The target was the Immunity protein 40 domain-containing protein from Pseudomonas.

Target sequence: MTLADLQRLSVSQSELVLPYPHAITALQLLEATGAILMGWEGWLLYPDGRLGHSDMHQGTTDTSALSSSEAYSWAKASMTLSQNEHELQNETTDIKLLFCIVVNA

Starting minibinder: SLEPAELLAKLIKEFSEENEDEYVRHVRENPGDPEKDEEFAREMARRFREEHRDELPPEYRNNPELLFRIALSQLRGFAERLAR

Computed backbone of the complex, before any changes:
Amino acid sequence: MTLADLQRLSVSQSELVLPYPHAITALQLLEATGAILMGWEGWLLYPDGRLGHSDMHQGTTDTSALSSSEAYSWAKASMTLSQNEHELQNETTDIKLLFCIVVNA
Amino acid sequence: SLEPAELLAKLIKEFSEENEDEYVRHVRENPGDPEKDEEFAREMARRFREEHRDELPPEYRNNPELLFRIALSQLRGFAERLAR
Repeated sequence: MTLADLQRLSVSQSELVLPYPHAITALQLLEATGAILMGWEGWLLYPDGRLGHSDMHQGTTDTSALSSSEAYSWAKASMTLSQNEHELQNETTDIKLLFCIVVNA
Repeated sequence: SLEPAELLAKLIKEFSEENEDEYVRHVRENPGDPEKDEEFAREMARRFREEHRDELPPEYRNNPELLFRIALSQLRGFAERLAR
């Protein structure tokens, strides 16, 4: 699976906005390109197709204290934790958590 | 066989469940206090690392600052869940 493939799966034409586990694959591929990770933002996809911002699930931290590999490791861990929490809180809903990956171009 | 981030998340879930009373107490006693949140997250990350040292993937075990940052993110998510 390539970044181009993931971009086609993304709900955004300009950013990578992907469900777990595709978001994790994107992080792995982006790290391999040398992209500088700034963080990630949670989006919500509702059953009716509406997109919203998740106030609860955001991956922001001061990455200036982290090397590139550490920032990516942090993102993978925080996304996984957020996905697990989302599934617990939304066991009976069809609301999906998506991860908007923010890199410095 | 788990990816490192998945194994970490499993261990963090176990640790959080074992120490839930402490997390609840912190959030209730220190609402909206970033300095106290950092102090708490740093101590919880330290204890988590010591308790699970042998189970942790090396990229997390060998990086206390990374564990602190993860713990701080988790604490903020926990506080929002508790507010509900």

Nothing here was measured in a laboratory: the structures and all effects on binding are a model's predictions.

The first round changed R to E at binder position 81, in helix 4, where the arginine lay against the target's E85 and Q89 and formed a salt bridge with E85. The variant ranked far worse than the starting design, which remained the current lead. The model could not place it reliably on the target. The likely cause was charge reversal, which would turn an attraction to E85 into a repulsion.

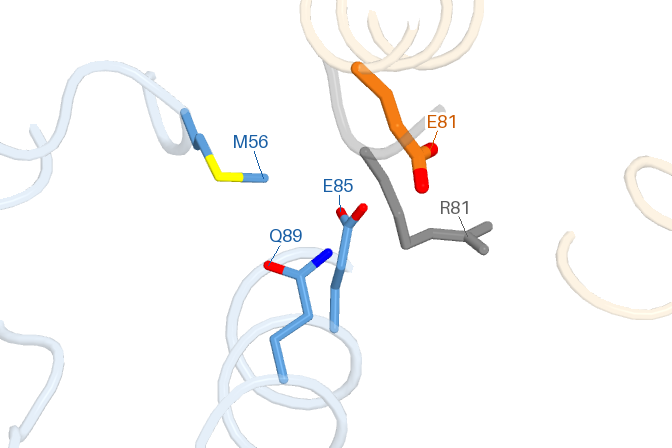
R to E at binder position 81, with the old side chain in gray, the new one in orange and target residues M56, E85 and Q89 in blue. The close-ups each come from a single predicted structure, whose polar contacts are dashed; only those that persist from model to model count as bonds in the text.

Next came Y to F at position 60, in helix 3. The tyrosine rested on the target's S73 and A77 and hydrogen-bonded to the backbone of S73. This change was predicted to weaken binding and was dropped. Phenylalanine kept the packing but, having no hydroxyl, lost the hydrogen bond, which suggested that the polar tip mattered as well as the ring.

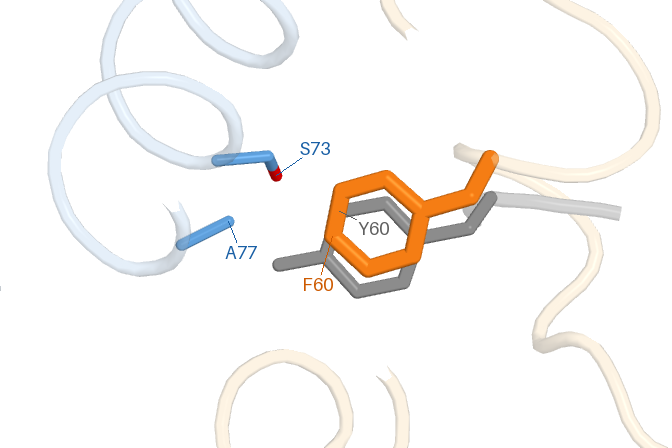
Y to F at binder position 60, beside target S73 and A77.

Round three tried R to K at position 69, in helix 4, where the arginine only grazed the target's T61, D62, A65 and W74. The design ranked worse and was set aside. It had no dependable bound structure, and such light original contacts did not explain the loss.

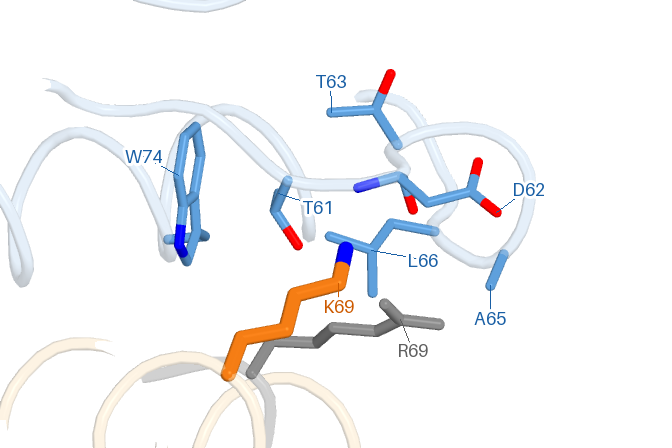
R to K at binder position 69, laid onto the earlier design's pose near target T61, D62, A65 and W74.

The neighboring isoleucine, which sat against the target's A77, was then changed from I to F at position 70. Predicted binding weakened sharply, so isoleucine stayed. No trustworthy pose emerged, but a rigid aromatic ring may have been too bulky for the space over A77.

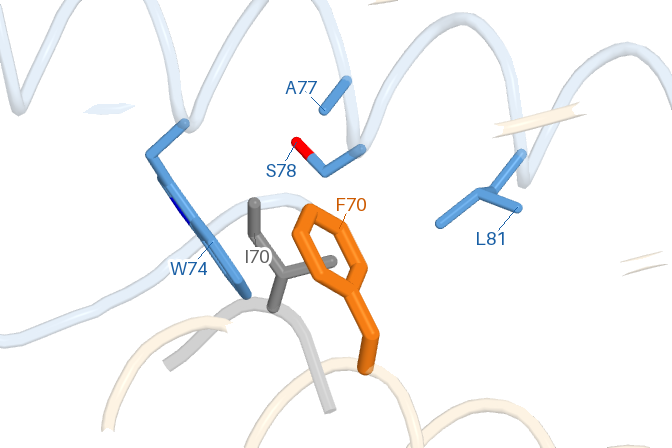
I to F at binder position 70, with target W74, A77, S78 and L81.

Round five changed E to K at position 80, farther along helix 4, where the glutamate had only faint contact with the target's D55 and M56. The variant ranked far better and became the current lead. The lysine hydrogen-bonded to the backbone of D55 and packed against M56. Replacing a negative charge with a positive one near an aspartate probably helped, and lysine's long hydrocarbon stem suits a methionine neighbor. Elsewhere, binder E6 gained a hydrogen bond to target Y20, binder L66 met target S73, and binder R69 met target L66, while binder Y60 lost its bond and packing with target S73.

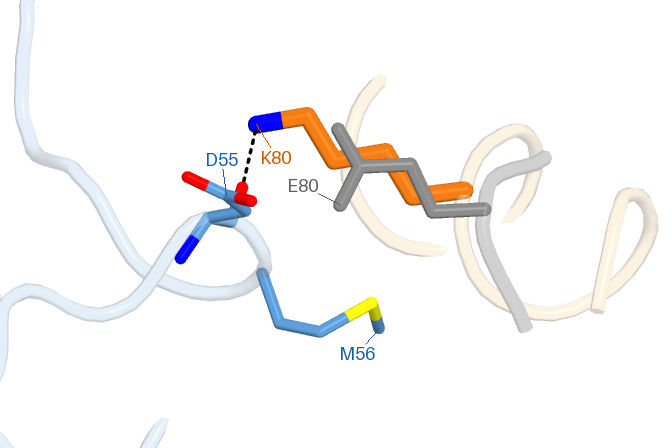
E to K at binder position 80, beside target D55 and M56.

With K80 carried forward, the next change was L to Y at binder position 66, a helix 4 leucine that leaned on the target's S73 and W74. The model predicted weaker binding, and the leucine was retained. The binder adopted a different pose, with the tyrosine against target E70, perhaps because the ring could not fit where the leucine had been.

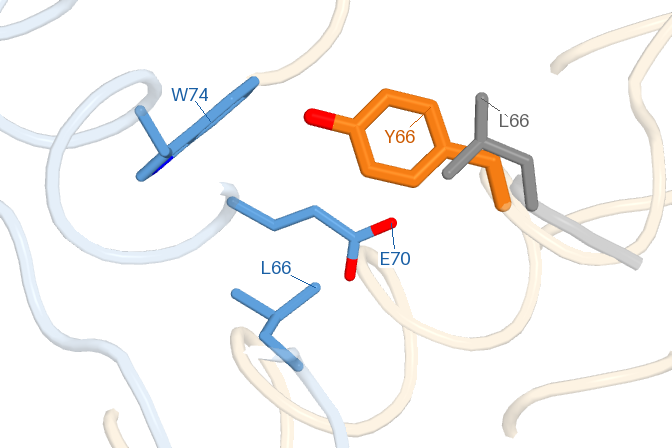
L to Y at binder position 66, with the old binder laid onto the new pose near target L66, E70 and W74.

Round seven replaced a helix 4 glutamine that brushed the target's L81, changing Q to L at position 74. It ranked worse than the current lead. The leucine found no lasting contact with the target, although binder R81 picked up target M56. A hydrophobic side chain apparently gained nothing merely from being near another.

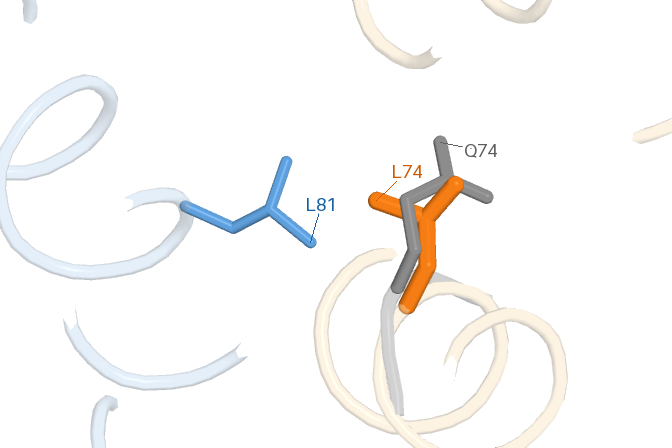
Q to L at binder position 74, near target L81.

Then came S to H at binder position 73, also in helix 4, where the serine made a hydrogen bond to the target's W74. This change was predicted to strengthen binding greatly, and it joined K80 in the current lead. The histidine nestled against target W40, S78 and L81, with hydrogen bonds to S82 and the backbone of S78. Its ring probably filled space that serine had left empty, while its nitrogens satisfied polar groups within that partly hydrophobic site. Binder Y60 also recovered its contacts with target S73, and binder R69 bonded to target T61. Binder E6 lost its bond to target Y20, and binder I70 lost packing on target W74.

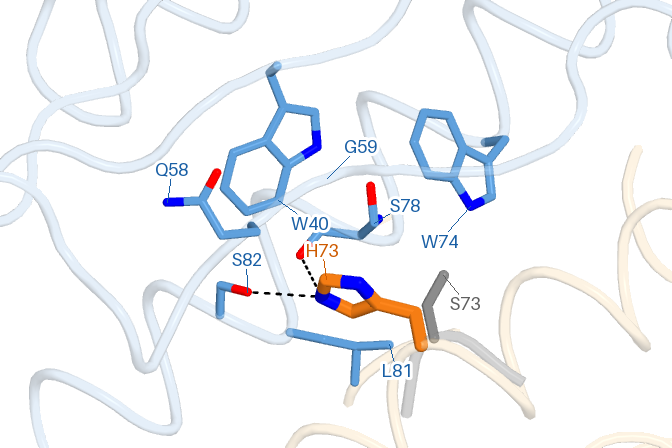
S to H at binder position 73, among target W40, W74, S78, L81 and S82.

Round nine moved to helix 1 with A to V at position 9, where the alanine touched the target's T80 and L81. The ranking hardly moved, and the current lead stood. Valine kept both contacts and added target A77, while binder E6, I70 and Q74 picked up target Y20, W74 and L81, respectively. The extra contacts brought no evident benefit.

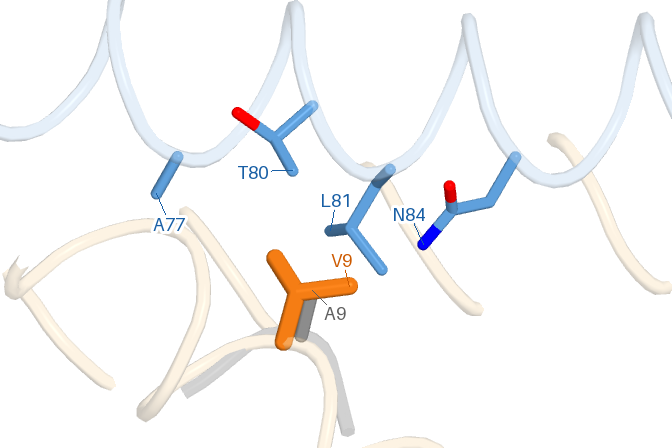
A to V at binder position 9, with target A77, T80, L81 and N84.

The following round changed Y to T at position 60, replacing the tyrosine that covered target S73 and A77 and bonded to the S73 backbone. Predicted binding fell, so the change was not kept. Threonine made no stable target contact, and neighboring binder E59 lost its hydrogen bond to target S73, despite gains at binder A5, E6 and Q74. Together with the phenylalanine result, this suggested that the site favored a hydroxyl held out at a tyrosine's reach.

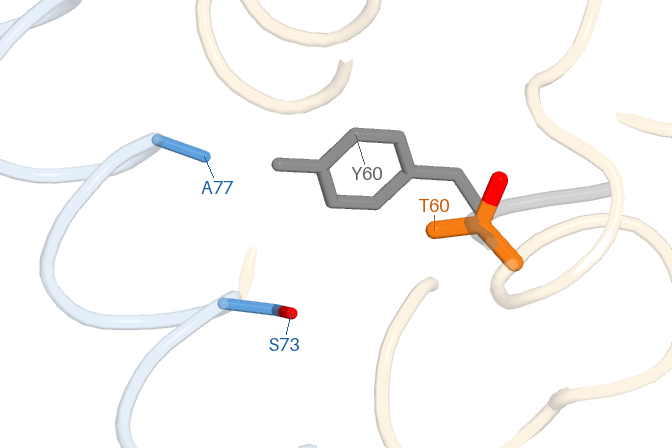
Y to T at binder position 60, beside target S73 and A77.

Round eleven changed H to A at position 73, where the histidine contacted target W40, S78 and L81 and hydrogen-bonded to S78 and S82. The variant ranked far worse, and histidine stayed. Alanine had no steady hold on the target, and packing was also lost between binder L66 and target S73 and between binder R69 and target T61. With both serine and alanine far behind, histidine's size and hydrogen bonding looked important, though these variants could not separate the two.

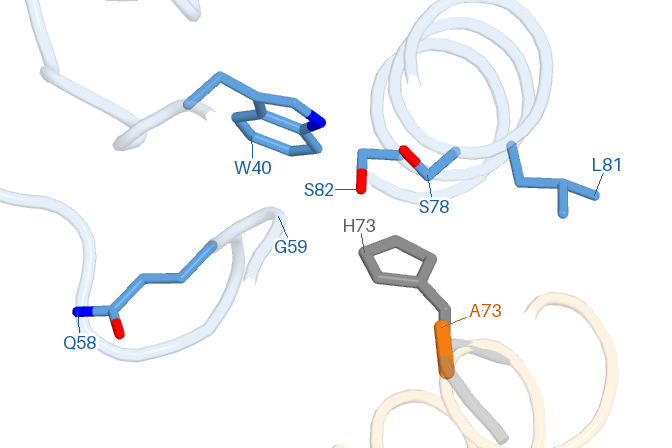
H to A at binder position 73, among target W40, S78, L81 and S82.

Back in helix 1, the alanine lying on target T80 and L81 was changed from A to F at position 9. Predicted binding was essentially unchanged, and alanine was retained. The ring reached target L81 and N84, and binder A5 and E6 took up contact with target T80, but binder Y60 let go of target S73. The position seemed to have room for several sizes of hydrophobic side chain without rewarding bulk.

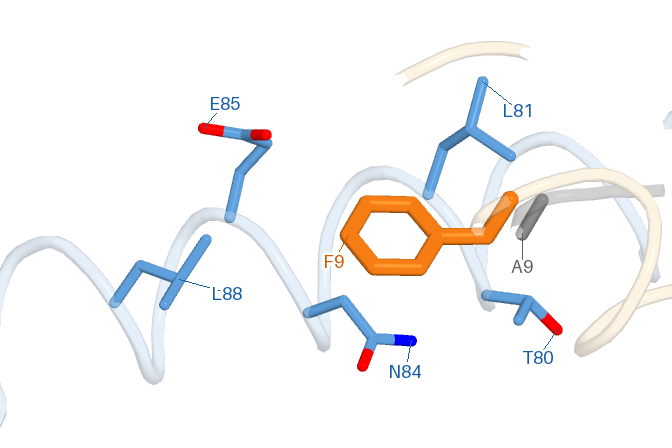
A to F at binder position 9, with target T80, L81, N84, E85 and L88.

Round thirteen changed R to P at position 84, the binder's C-terminal residue, which rested on the target's M56. The variant ranked about level with the current lead and did not replace it. Proline made no persistent target contact, while binder I70 gained target W74. The terminal arginine's contact therefore probably contributed little.

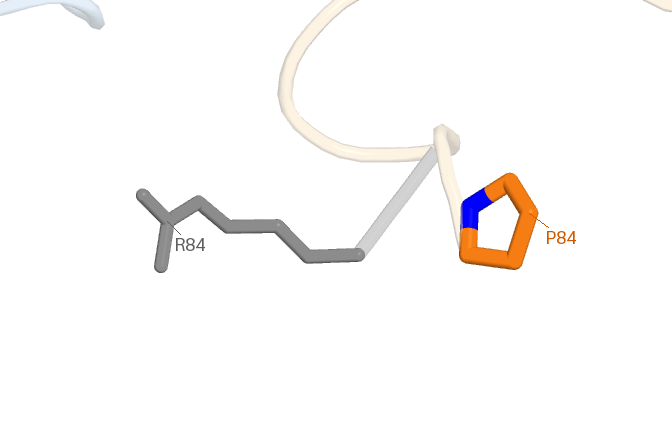
R to P at binder position 84, with the old binder laid onto the new pose and no target residue close enough to draw.

Next was E to T at position 6, a helix 1 glutamate that skimmed the target's Y20 and T80. The model predicted no real difference in binding, leaving the current lead in place. Threonine touched the same pair just as lightly. Elsewhere, binder I70 gained packing on target W74 and binder R69 lost it on target T61.

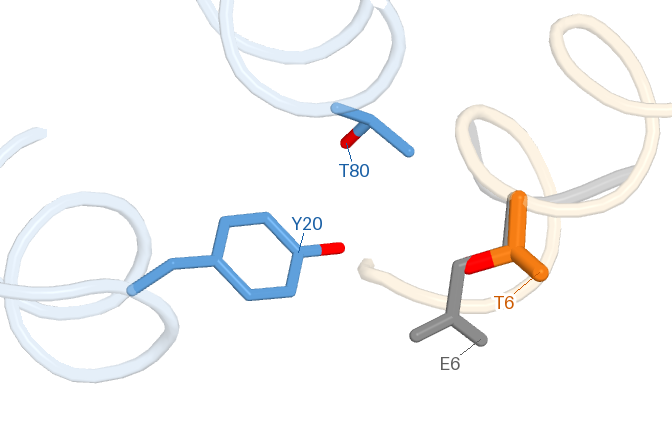
E to T at binder position 6, near target Y20 and T80.

The same glutamate, with its glancing contact to target Y20 and T80, was then changed from E to I at position 6. The ranking again held steady, and glutamate stayed. Isoleucine engaged those residues no more closely. Since charged, polar and hydrophobic side chains fared alike, the hydrogen bond that E6 made to target Y20 in some variants was probably dispensable.

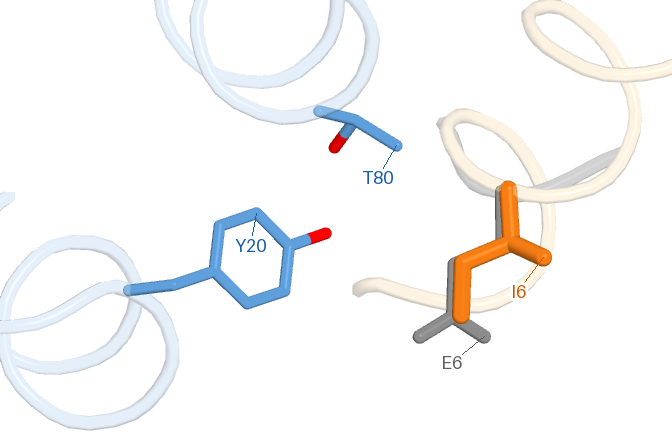
E to I at binder position 6, near target Y20 and T80.

Round sixteen tried L to W at position 2, near the start of helix 1, where the leucine met the target's I24. The predicted effect on binding was neutral, and the change was not carried forward. Tryptophan lay on the same I24, while binder E6 bonded to target Y20 and binder R81 lost target Q89. The larger ring seemed to find nothing more to cover.

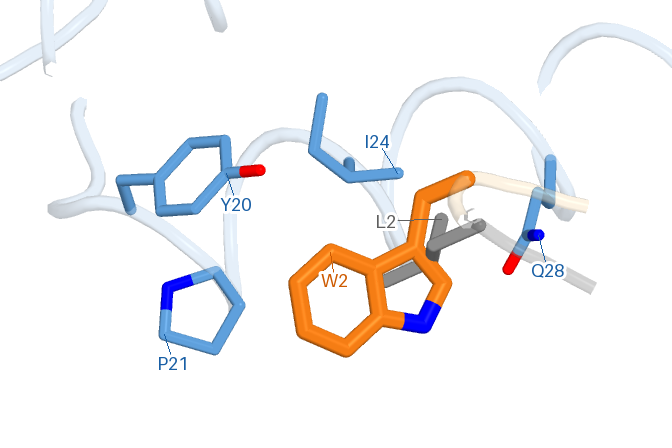
L to W at binder position 2, with target Y20, P21, I24 and Q28.

In helix 4, the leucine packed against target S73 and W74 was changed from L to S at binder position 66. This design ranked worse and was dropped. Serine formed a hydrogen bond to the backbone of target E70 but gave up the leucine's packing. As tyrosine had also ranked worse, a medium-sized nonpolar side chain appeared to suit this patch.

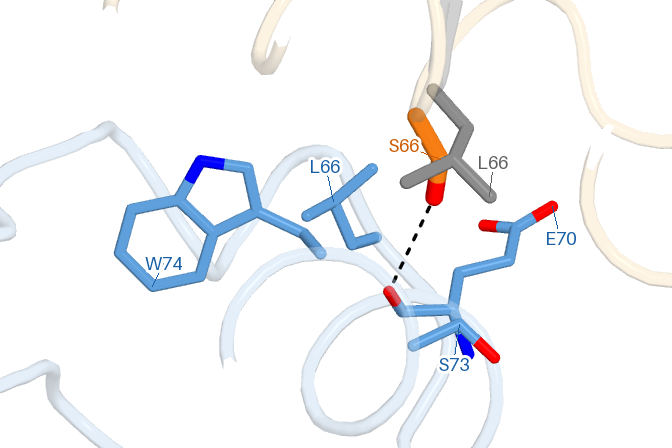
L to S at binder position 66, with target L66, E70, S73 and W74.

Round eighteen changed I to Y at position 70, replacing the isoleucine that sat on the target's A77. A large loss of binding was predicted, and the current lead was unchanged. The model settled on no convincing pose, consistent with an aromatic ring crowding this part of the interface.

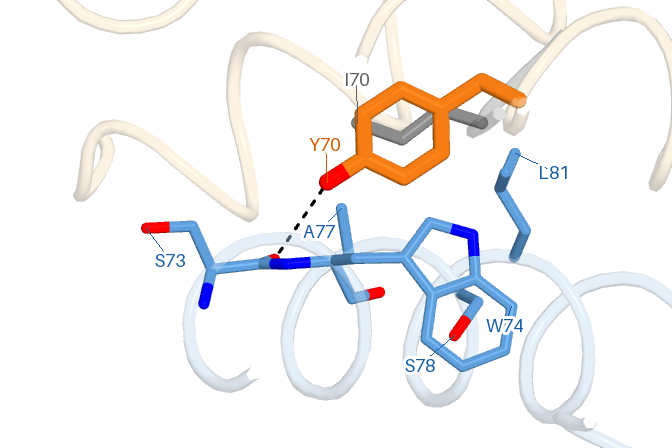
I to Y at binder position 70, with target S73, W74, A77, S78 and L81.

The change of I to F at position 70 then came up again, replacing the isoleucine on target A77 in a binder that now carried H73 and K80. It ranked far worse and was not kept. This time the ring could be placed, against target W74, A77, S78 and L81, and binder A5 and R69 gained contacts too. However, binder Y60 lost its bond to target S73 and its packing on A77, and binder L66 came away from target S73. The ring probably made room for itself at its neighbors' expense.

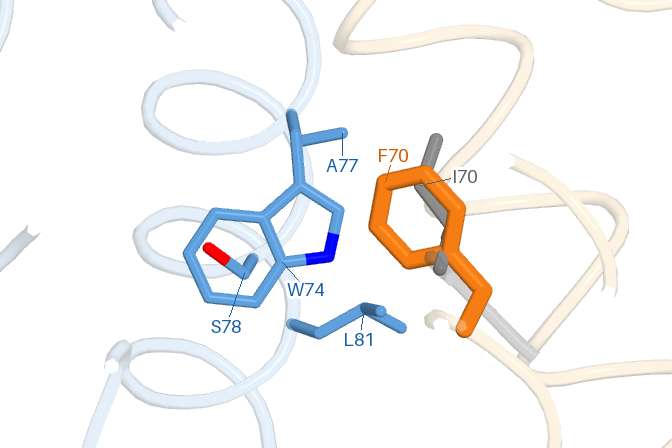
I to F at binder position 70 in the design carrying H73 and K80, with target W74, A77, S78 and L81.

The best design overall combined E to K at position 80 with S to H at position 73. It ranked far better than the start, and its interface was predicted with confidence.

Final sequence: SLEPAELLAKLIKEFSEENEDEYVRHVRENPGDPEKDEEFAREMARRFREEHRDELPPEYRNNPELLFRIALHQLRGFAKRLAR

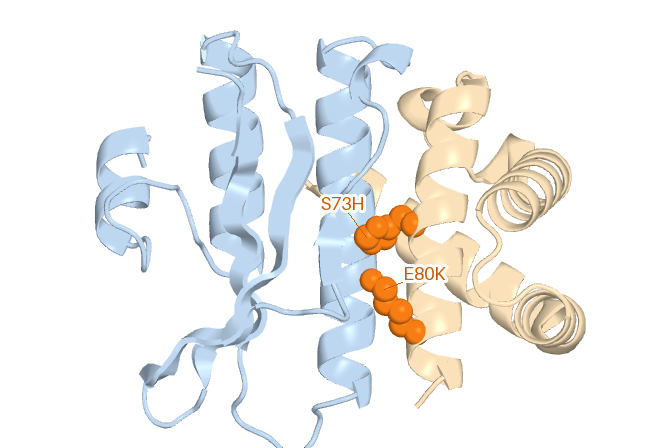
The whole final complex, with the target in pale blue, the binder in pale orange and the changed side chains, H73 and K80, as orange spheres.

The predictions favored a binder that anchored helix 4 on the target surface around W74, A77, S78 and L81. At binder position 73 they favored histidine, a ring able both to pack and to hydrogen-bond. Aliphatic side chains did best at positions 66 and 70, leucine and isoleucine respectively. Positive charges were preferred at 80 and 81, with lysine by target D55 and M56 and arginine paired with target E85. Arginine also outranked lysine at binder position 69, for unclear reasons, and helix 3 was best served by tyrosine at 60, over target S73 and A77.

The choices to avoid, by these predictions, were aromatic rings at binder position 70, tyrosine or serine at 66, small residues at 73, glutamate at 80 or 81, leucine at 74, and the loss of either reach or hydroxyl at 60. Binder positions 2, 6, 9 and 84 tolerated the changes tried without gaining from them. In the modelled interface, matching size, polarity and charge at the central positions mattered more than adding contacts.